Scientist: Our target is CutA1, a divalent ion tolerance protein from Polynucleobacter. What is the site like?

Colleague: It spans helices rich in charged residues, strands bearing aromatic side chains, and neighboring loops. Every structure and outcome we discuss is computed, so the rankings reflect predictions rather than measured binding.

Scientist: The target sequence is: MPQTPQDNLDAMLLVITSLPSVDTAKALAKDLIESRLAACVQLQEGIQSLYRWEGKICEAQEVLLSAKTMATKWAEISAFIQDKHPYELPEILAFSPEQYEYQYGKWAKSEVNSKS

The starting minibinder, 94 residues long, is: MNVLDYLNMTFEEKGPRAIVVISEKEGVTEEEKEEVLEGMTRLAAMTRSEFIAEFRRMARAHGHDWSEAKLRRARKGIRAQARVLQFKAEEARR

Backbone model:
């Protein structure tokens, strides 16, 4: 847990999920930004996922969605992604950056805390 | 309205990544695309139980007797695709 002293109460969080097509990823990305749950969303195509299911190795081409947000938003953004996601059991993971540039973090915080 | 007349839907059951692949059939007119959008929006807005009852009926009319698990995946696919179509329609109006 990024439990820092009083000076870092709202740390940045990087949230990732994988989607089956660029169109579904773009729609989710736009929804995340418009809902103020992410300040920035990046999409990366060309992901090939391999995994085992019922004794078989399965393959899928996917799009990786990466959302920059704040740690205080984790419960909301994860529930939002789960609700909108086309998969029954989507990958939704979060990473806490150890370091980030101050002005970038300030901007990200303002975008997810703004009323729209 | 029967949105299945205008859509191709394929189920790929690959465990947790099981999805419905939805695309428009060829030759769908712009008027029919509006009907599809309206129909998919209505289906996406249904509660889970409403969706299961209605979509099972529609699927049976098209020769499909889908399990509840497949209907749940169809609902997630329909909701996701309805959002895609809504955003595309909004962008076209700008």
């Amino acid at each position: 847990m990024p439990q820092t002293p009083q000076d870092n109460l709202d740390a940045m969080l990087l949230v990732i999920t994988s989607l089956p097509s660029v169109d579904t990823a773009k729609a989710l990305a736009k929804d995340l930004i418009e809902s103020r749950l992410a300040a920035c969303v990046q999409l990366q195509e060309g992901i090939q996922s391999l995994y085992r299911w019922e004794g078989k190795i399965c393959e899928a081409q996917e799009v990786l969605l990466s959302a920059k947000t704040m740690a205080t938003k984790w419960a909301e953004i994860s529930a939002f992604i789960q609700d909108k996601h086309p998969y029954e059991l989507p990958e939704i993971l979060a990473f806490s950056p150890e370091q980030y540039e101050y002005q970038y973090g300030k901007w990200a915080k303002s975008e997810v805390n703004s009323k729209s | 309205m029967n949105v299945l007349d205008y859509l191709n839907m394929t189920f790929e059951e690959k465990g947790p990544r099981a999805i419905v692949v939805i695309s428009e059939k060829e030759g769908v007119t712009e008027e029919e695309k509006e009907e599809v959008l309206e129909g998919m929006t209505r289906l996406a807005a249904m509660t889970r139980s409403e969706f299961i009852a209605e979509f099972r009926r529609m699927a049976r009319a098209h020769g499909h007797d889908w399990s509840e698990a497949k209907l749940r995946r169809a609902r997630k696919g329909i909701r996701a695709q309805a959002r895609v179509l809504q955003f595309k329609a909004e962008e076209a109006r700008r």

Colleague: The binder meets the site through a loop, its second strand and its third helix. Each step is compared with the reference, the best design so far. Substitutions are always in the binder, and the residues they contact are the target's.

Scientist: Take K14R+F87L first. Loop residue K14 grazes target Y51 and W53, while F87, in the third helix, rests on A27 and K30. What happens?

Colleague: The ranking hardly moves, so the reference stays. R14 has no lasting contact, and L87 covers the same residues as phenylalanine, suggesting that this patch does not require a ring.

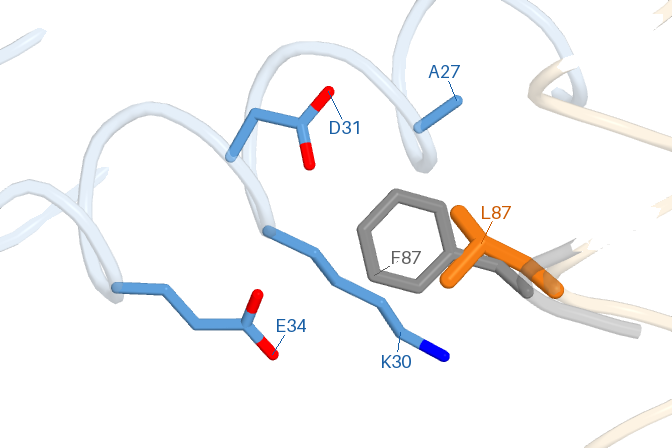
F87L near target A27 and K30, with the old side chain gray, the new one orange and target residues blue. Throughout, dashed lines are the polar contacts of just the one model drawn; only those that persist from model to model count as bonds in the text.

Scientist: What about R17E+R83F? In the loop, R17 lies against target Y51 and Y87 and forms a salt bridge with E62. On the third helix, R83 pairs with D31.

Colleague: Predicted affinity falls sharply, and the binder cannot be placed reliably. Losing both charge pairs and bringing an acid toward E62 could explain it, though neither substitution is isolated.

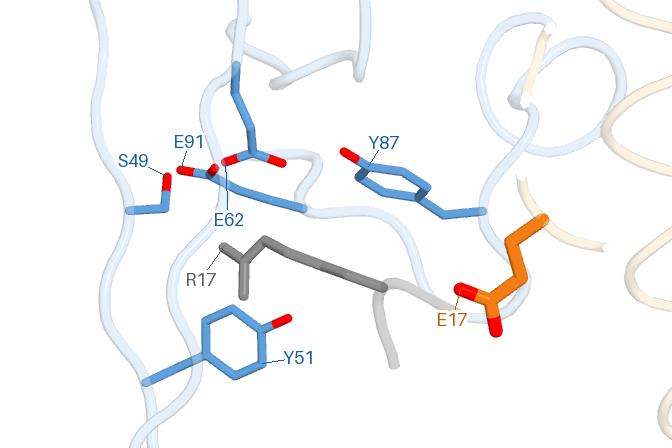
R17E, overlaid on the reference pose, near target Y51, E62 and Y87.

Scientist: And A80G, where the third helix's alanine sits against target P86?

Colleague: It scores below the reference. G80 only brushes P86, although binder P16 gains contact with Y51. The missing methyl probably leaves a gap, and glycine may also loosen the helix.

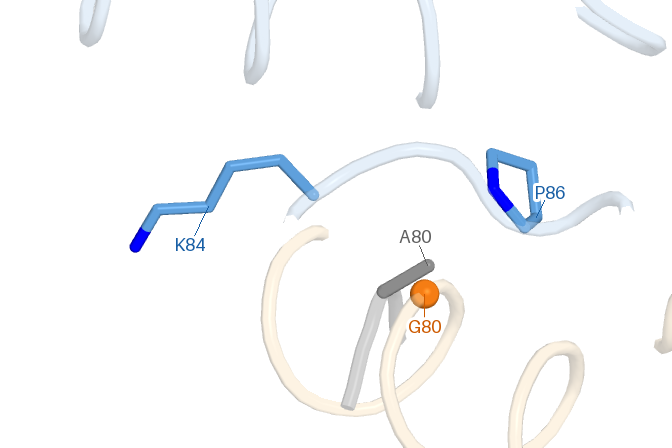
A80G beside target K84 and P86.

Scientist: K76M+E91Y changes the same helix. K76 hydrogen-bonds to the target backbone at Q82, H85 and Y87 and lies along P86, Y87 and E88. Binder E91 pairs with K30.

Colleague: That variant is far less likely to bind, by the model, and its placement is uncertain. Methionine cannot donate lysine's side-chain hydrogen bonds, and tyrosine lacks the charge to pair with K30. Either loss may matter.

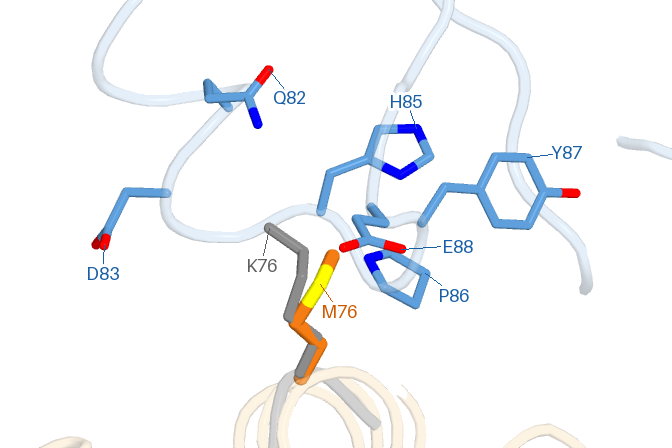
K76M, overlaid on the reference pose, near target Q82, H85 and Y87.

Scientist: How does G15L+R17L+F87N fare? Loop residue G15 skims target W53, R17 meets Y51, E62 and Y87, and F87 covers A27 and K30.

Colleague: It ranks lower, with no dependable arrangement to inspect. Leucine cannot keep the E62 salt bridge and asparagine is poorly suited to nonpolar packing, but the effects cannot be separated.

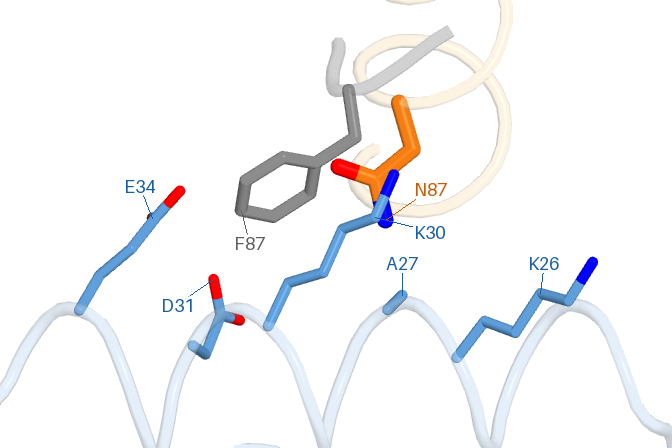
F87N near target A27, K30 and D31.

Scientist: Next is I19H, on the second strand, where isoleucine touches target P20 and Y87.

Colleague: Predicted affinity rises, and this becomes the reference. H19 keeps both partners. Elsewhere, binder A18 gains a backbone hydrogen bond with E88, R17 settles against E62, and R83 adds a salt bridge to E34. The flat ring may fit better beside the proline and tyrosine, helping its neighbors seat.

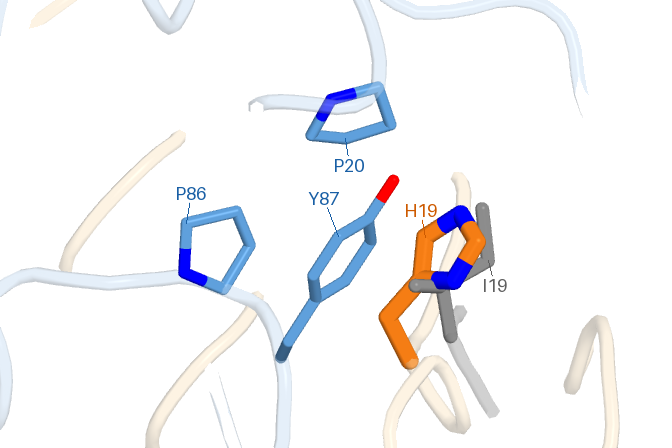
I19H beside target P20, P86 and Y87.

Scientist: With H19 in place, what does K14I+F87L do? K14 has only glancing contact with target Y51 and W53, and F87 still rests on A27 and K30.

Colleague: The pair is predicted to stabilize the complex, and both substitutions carry forward. The backbone of I14 hydrogen-bonds to Y51, while L87 retains the existing contacts. A better-placed loop is plausible, but the gain belongs to the pair.

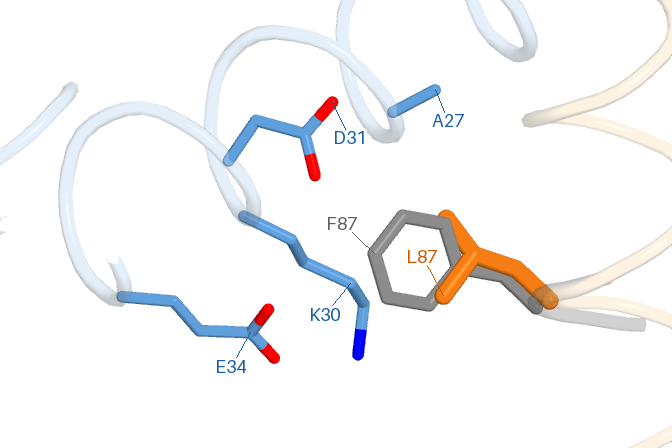
F87L alongside target A27, K30 and E34.

Scientist: Consider A18H+K76L. Loop residue A18 has that backbone bond to target E88. K76 now bonds to the backbone of Q82 and H85 and lies along P86, Y87 and E88.

Colleague: This ranks below the reference. H18 makes only faint contacts. L76 still touches P86 and E88 but loses the hydrogen bonds, and among other shifts, binder P16 loses its backbone bond to L89. The lost bonds probably outweigh the gains, which include one from binder R79 to the backbone of D83.

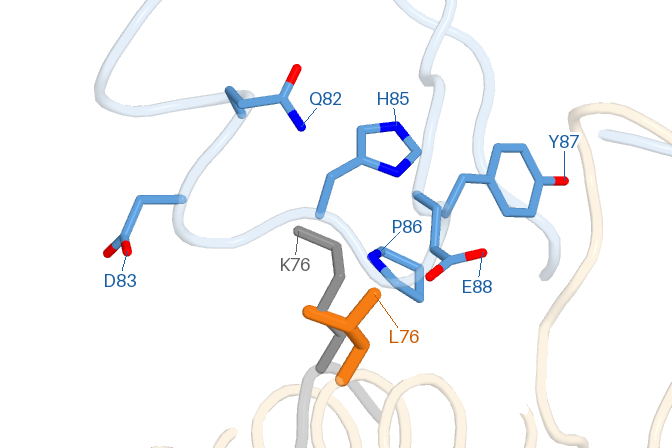
K76L near target Q82, H85, P86 and E88.

Scientist: And A18H alone, starting from the same backbone bond to target E88?

Colleague: It is less likely to bind, by the model. The bond survives, so the contacts do not explain the drop. The result does mean we cannot pin the previous step on K76L alone.

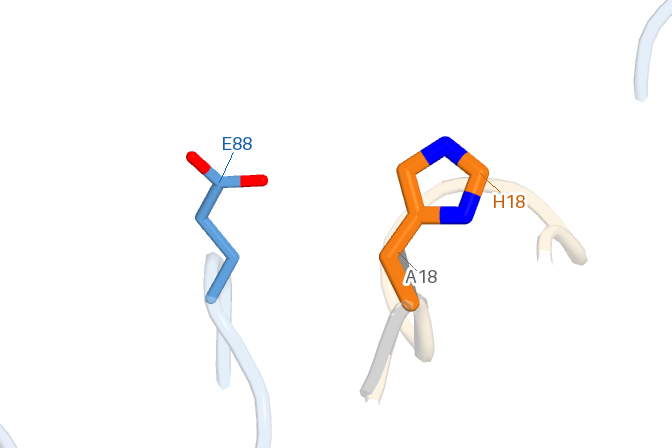
A18H beside target E88.

Scientist: What follows from I14K+A69R+R73I? I14 bonds through its backbone to target Y51. In the third helix, A69 has no stable partner and R73 forms a salt bridge with E88.

Colleague: It scores above the reference and replaces it. The restored K14 leans on W53, which binder P16 stops touching. R69 takes over the salt bridge with E88, while I73 lies against that glutamate. Combining charge pairing with packing may suit E88, though no single substitution can claim the gain.

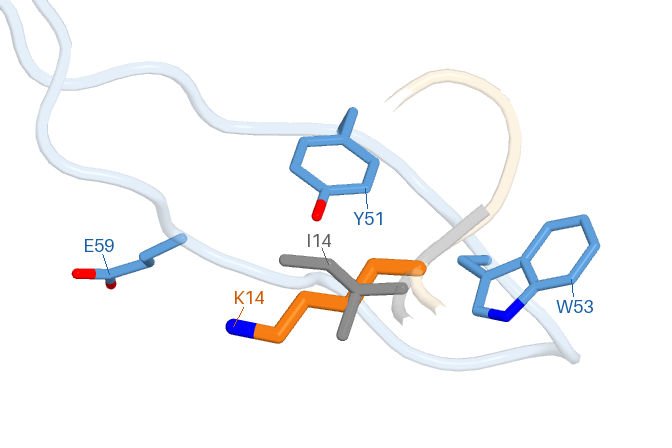
I14K near target Y51, W53 and E59.

Scientist: Now K76H+R83Y. K76 holds the target backbone at Q82 and H85, while R83 touches A27 and pairs with D31 and E34.

Colleague: The variant ranks far lower and has no trustworthy binding geometry. Histidine probably lacks lysine's reach, and tyrosine offers those acids no positive charge.

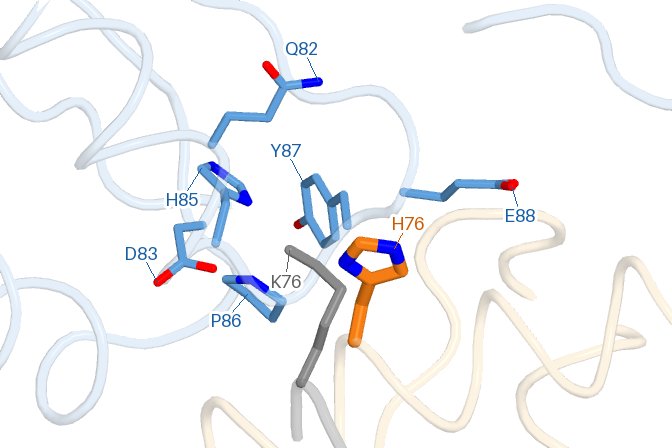
K76H near target Q82, H85 and P86.

Scientist: What of E35R+R75Y? These binder positions, in the first and third helices, have no persistent target contact.

Colleague: Predicted affinity is essentially unchanged, and the reference stands. Binder A18 picks up some packing against E88, but neither new side chain engages the target, which likely explains the tolerance.

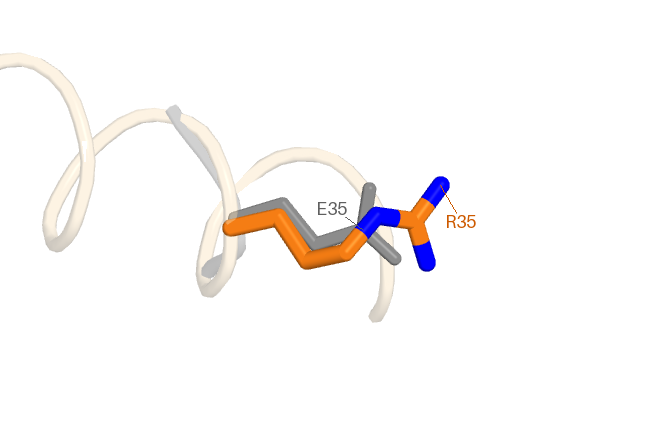
E35R, with no target residue near enough to draw.

Scientist: Then I73V+R79K+K88E, all in the third helix? I73 touches target E88, R79 pairs with D83 while sitting near the positive K84, and binder K88 pairs with D23.

Colleague: It scores about level, so nothing is carried forward. V73 still touches target E88, as R69 now does more closely, and K79 keeps the D83 bridge without crowding K84. The binder's new E88, however, faces the like-charged D23. These effects may cancel, or each may be small.

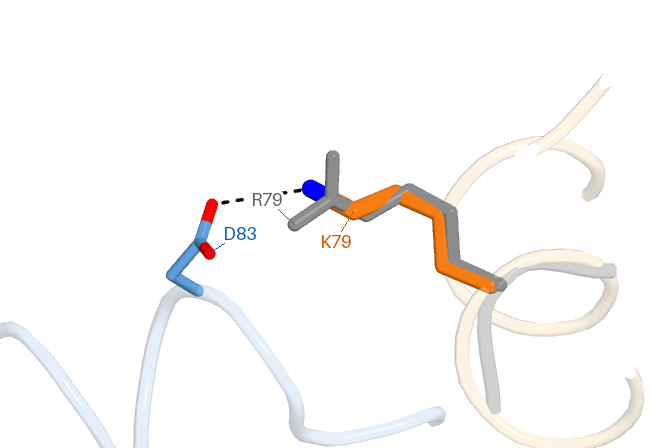
R79K beside target D83.

Scientist: How about K14F+K76G? K14 leans on target W53, and K76 has its bonds to Q82 and H85 and its contacts from P86 to E88.

Colleague: They are predicted to destabilize the complex severely. F14 touches E59 and A60 and bonds through its backbone to Y51, but G76 scarcely reaches H85 and P86. The loop's new contacts apparently cannot compensate for removing the lysine from the helix, although that cause is not isolated.

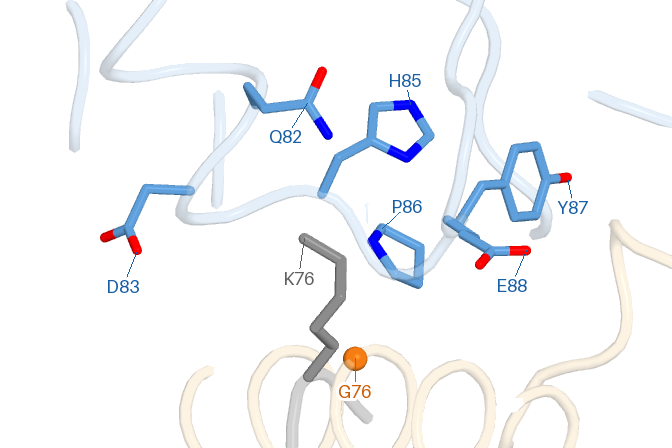
K76G near target Q82, H85, P86 and Y87.

Scientist: What does I73Y do, given that the isoleucine lies against target E88?

Colleague: Predicted affinity falls. Y73 still touches E88, but the salt bridge to that glutamate passes from binder R69 to R72. The bulky ring may disturb a more favorable arrangement.

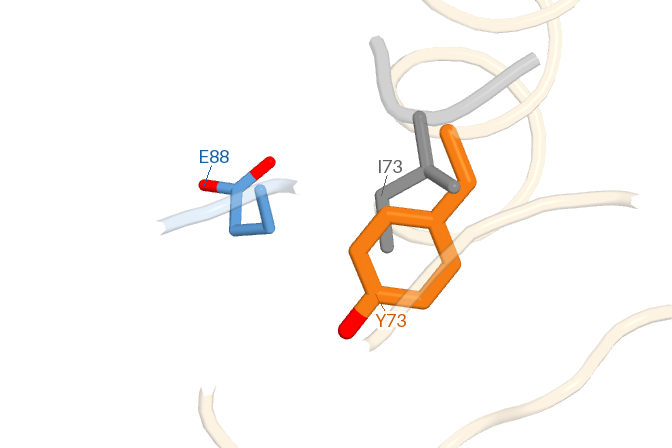
I73Y beside target E88.

Scientist: And R17S+R83H? R17 spans target Y51, E62 and Y87, and R83 reaches A27, D31 and E34.

Colleague: The combination scores below the reference. S17 keeps only Y87, while H83 touches and hydrogen-bonds to D31. Both positions lose their salt bridges, suggesting that shorter polar groups are poor stand-ins for arginine.

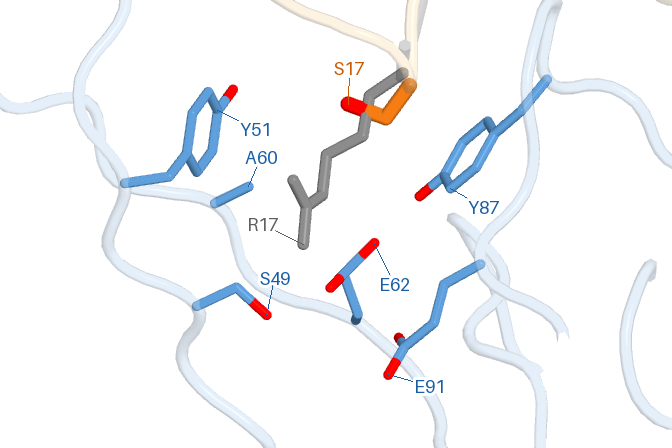
R17S near target Y51, E62 and Y87.

Scientist: What happens with S23T? This serine on the binder's second strand has no regular target partner.

Colleague: It ranks about the same, leaving the reference in place. Threonine also stays clear of the target, so the interface probably feels little difference.

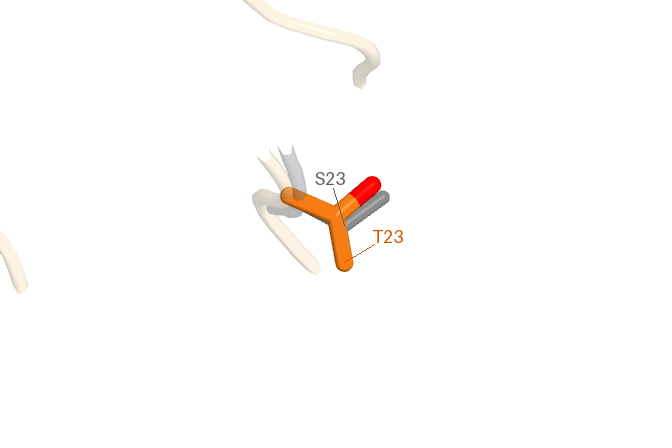
S23T, with no target residue close enough to show.

Scientist: Which design is best overall?

Colleague: The one produced by I14K+A69R+R73I, which ranks far above the start. Since position 14 returns to lysine, its net changes are I19H+A69R+R73I+F87L. Its interface is confidently predicted, and its sequence is: MNVLDYLNMTFEEKGPRAHVVISEKEGVTEEEKEEVLEGMTRLAAMTRSEFIAEFRRMARAHGHDWSERKLRIARKGIRAQARVLQLKAEEARR

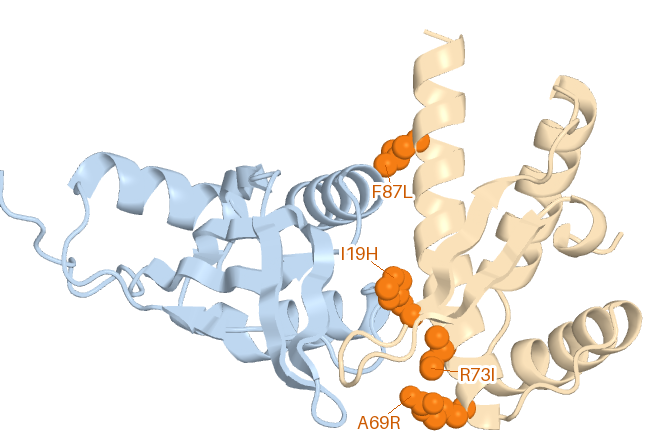
The final complex, with the target pale blue, the binder pale orange and side chains that differ from the start as orange spheres.

Scientist: So what does this target want from a binder?

Colleague: The predictions favor long, positive side chains: K76 reaching the target backbone at Q82 and H85, R17 pairing with E62, R83 with D31 and E34, and R69 with E88. Every variant replacing K76, R17 or R83 ranks lower, though always with other substitutions present.

Around those charges, they favor close-fitting residues: histidine at 19 against target P20 and Y87, alanine at 80 against P86, a branched aliphatic group at 73 against E88, and leucine or phenylalanine at 87 over A27 and K30. Binder P16 and A18 add backbone hydrogen bonds to target L89 and E88.

Binder positions 14, 23, 35, 75, 79 and 88 appear more forgiving. The predictions argue against histidine at 18, tyrosine at 73, glycine at 80, and giving up the positive charges at 17, 76 and 83.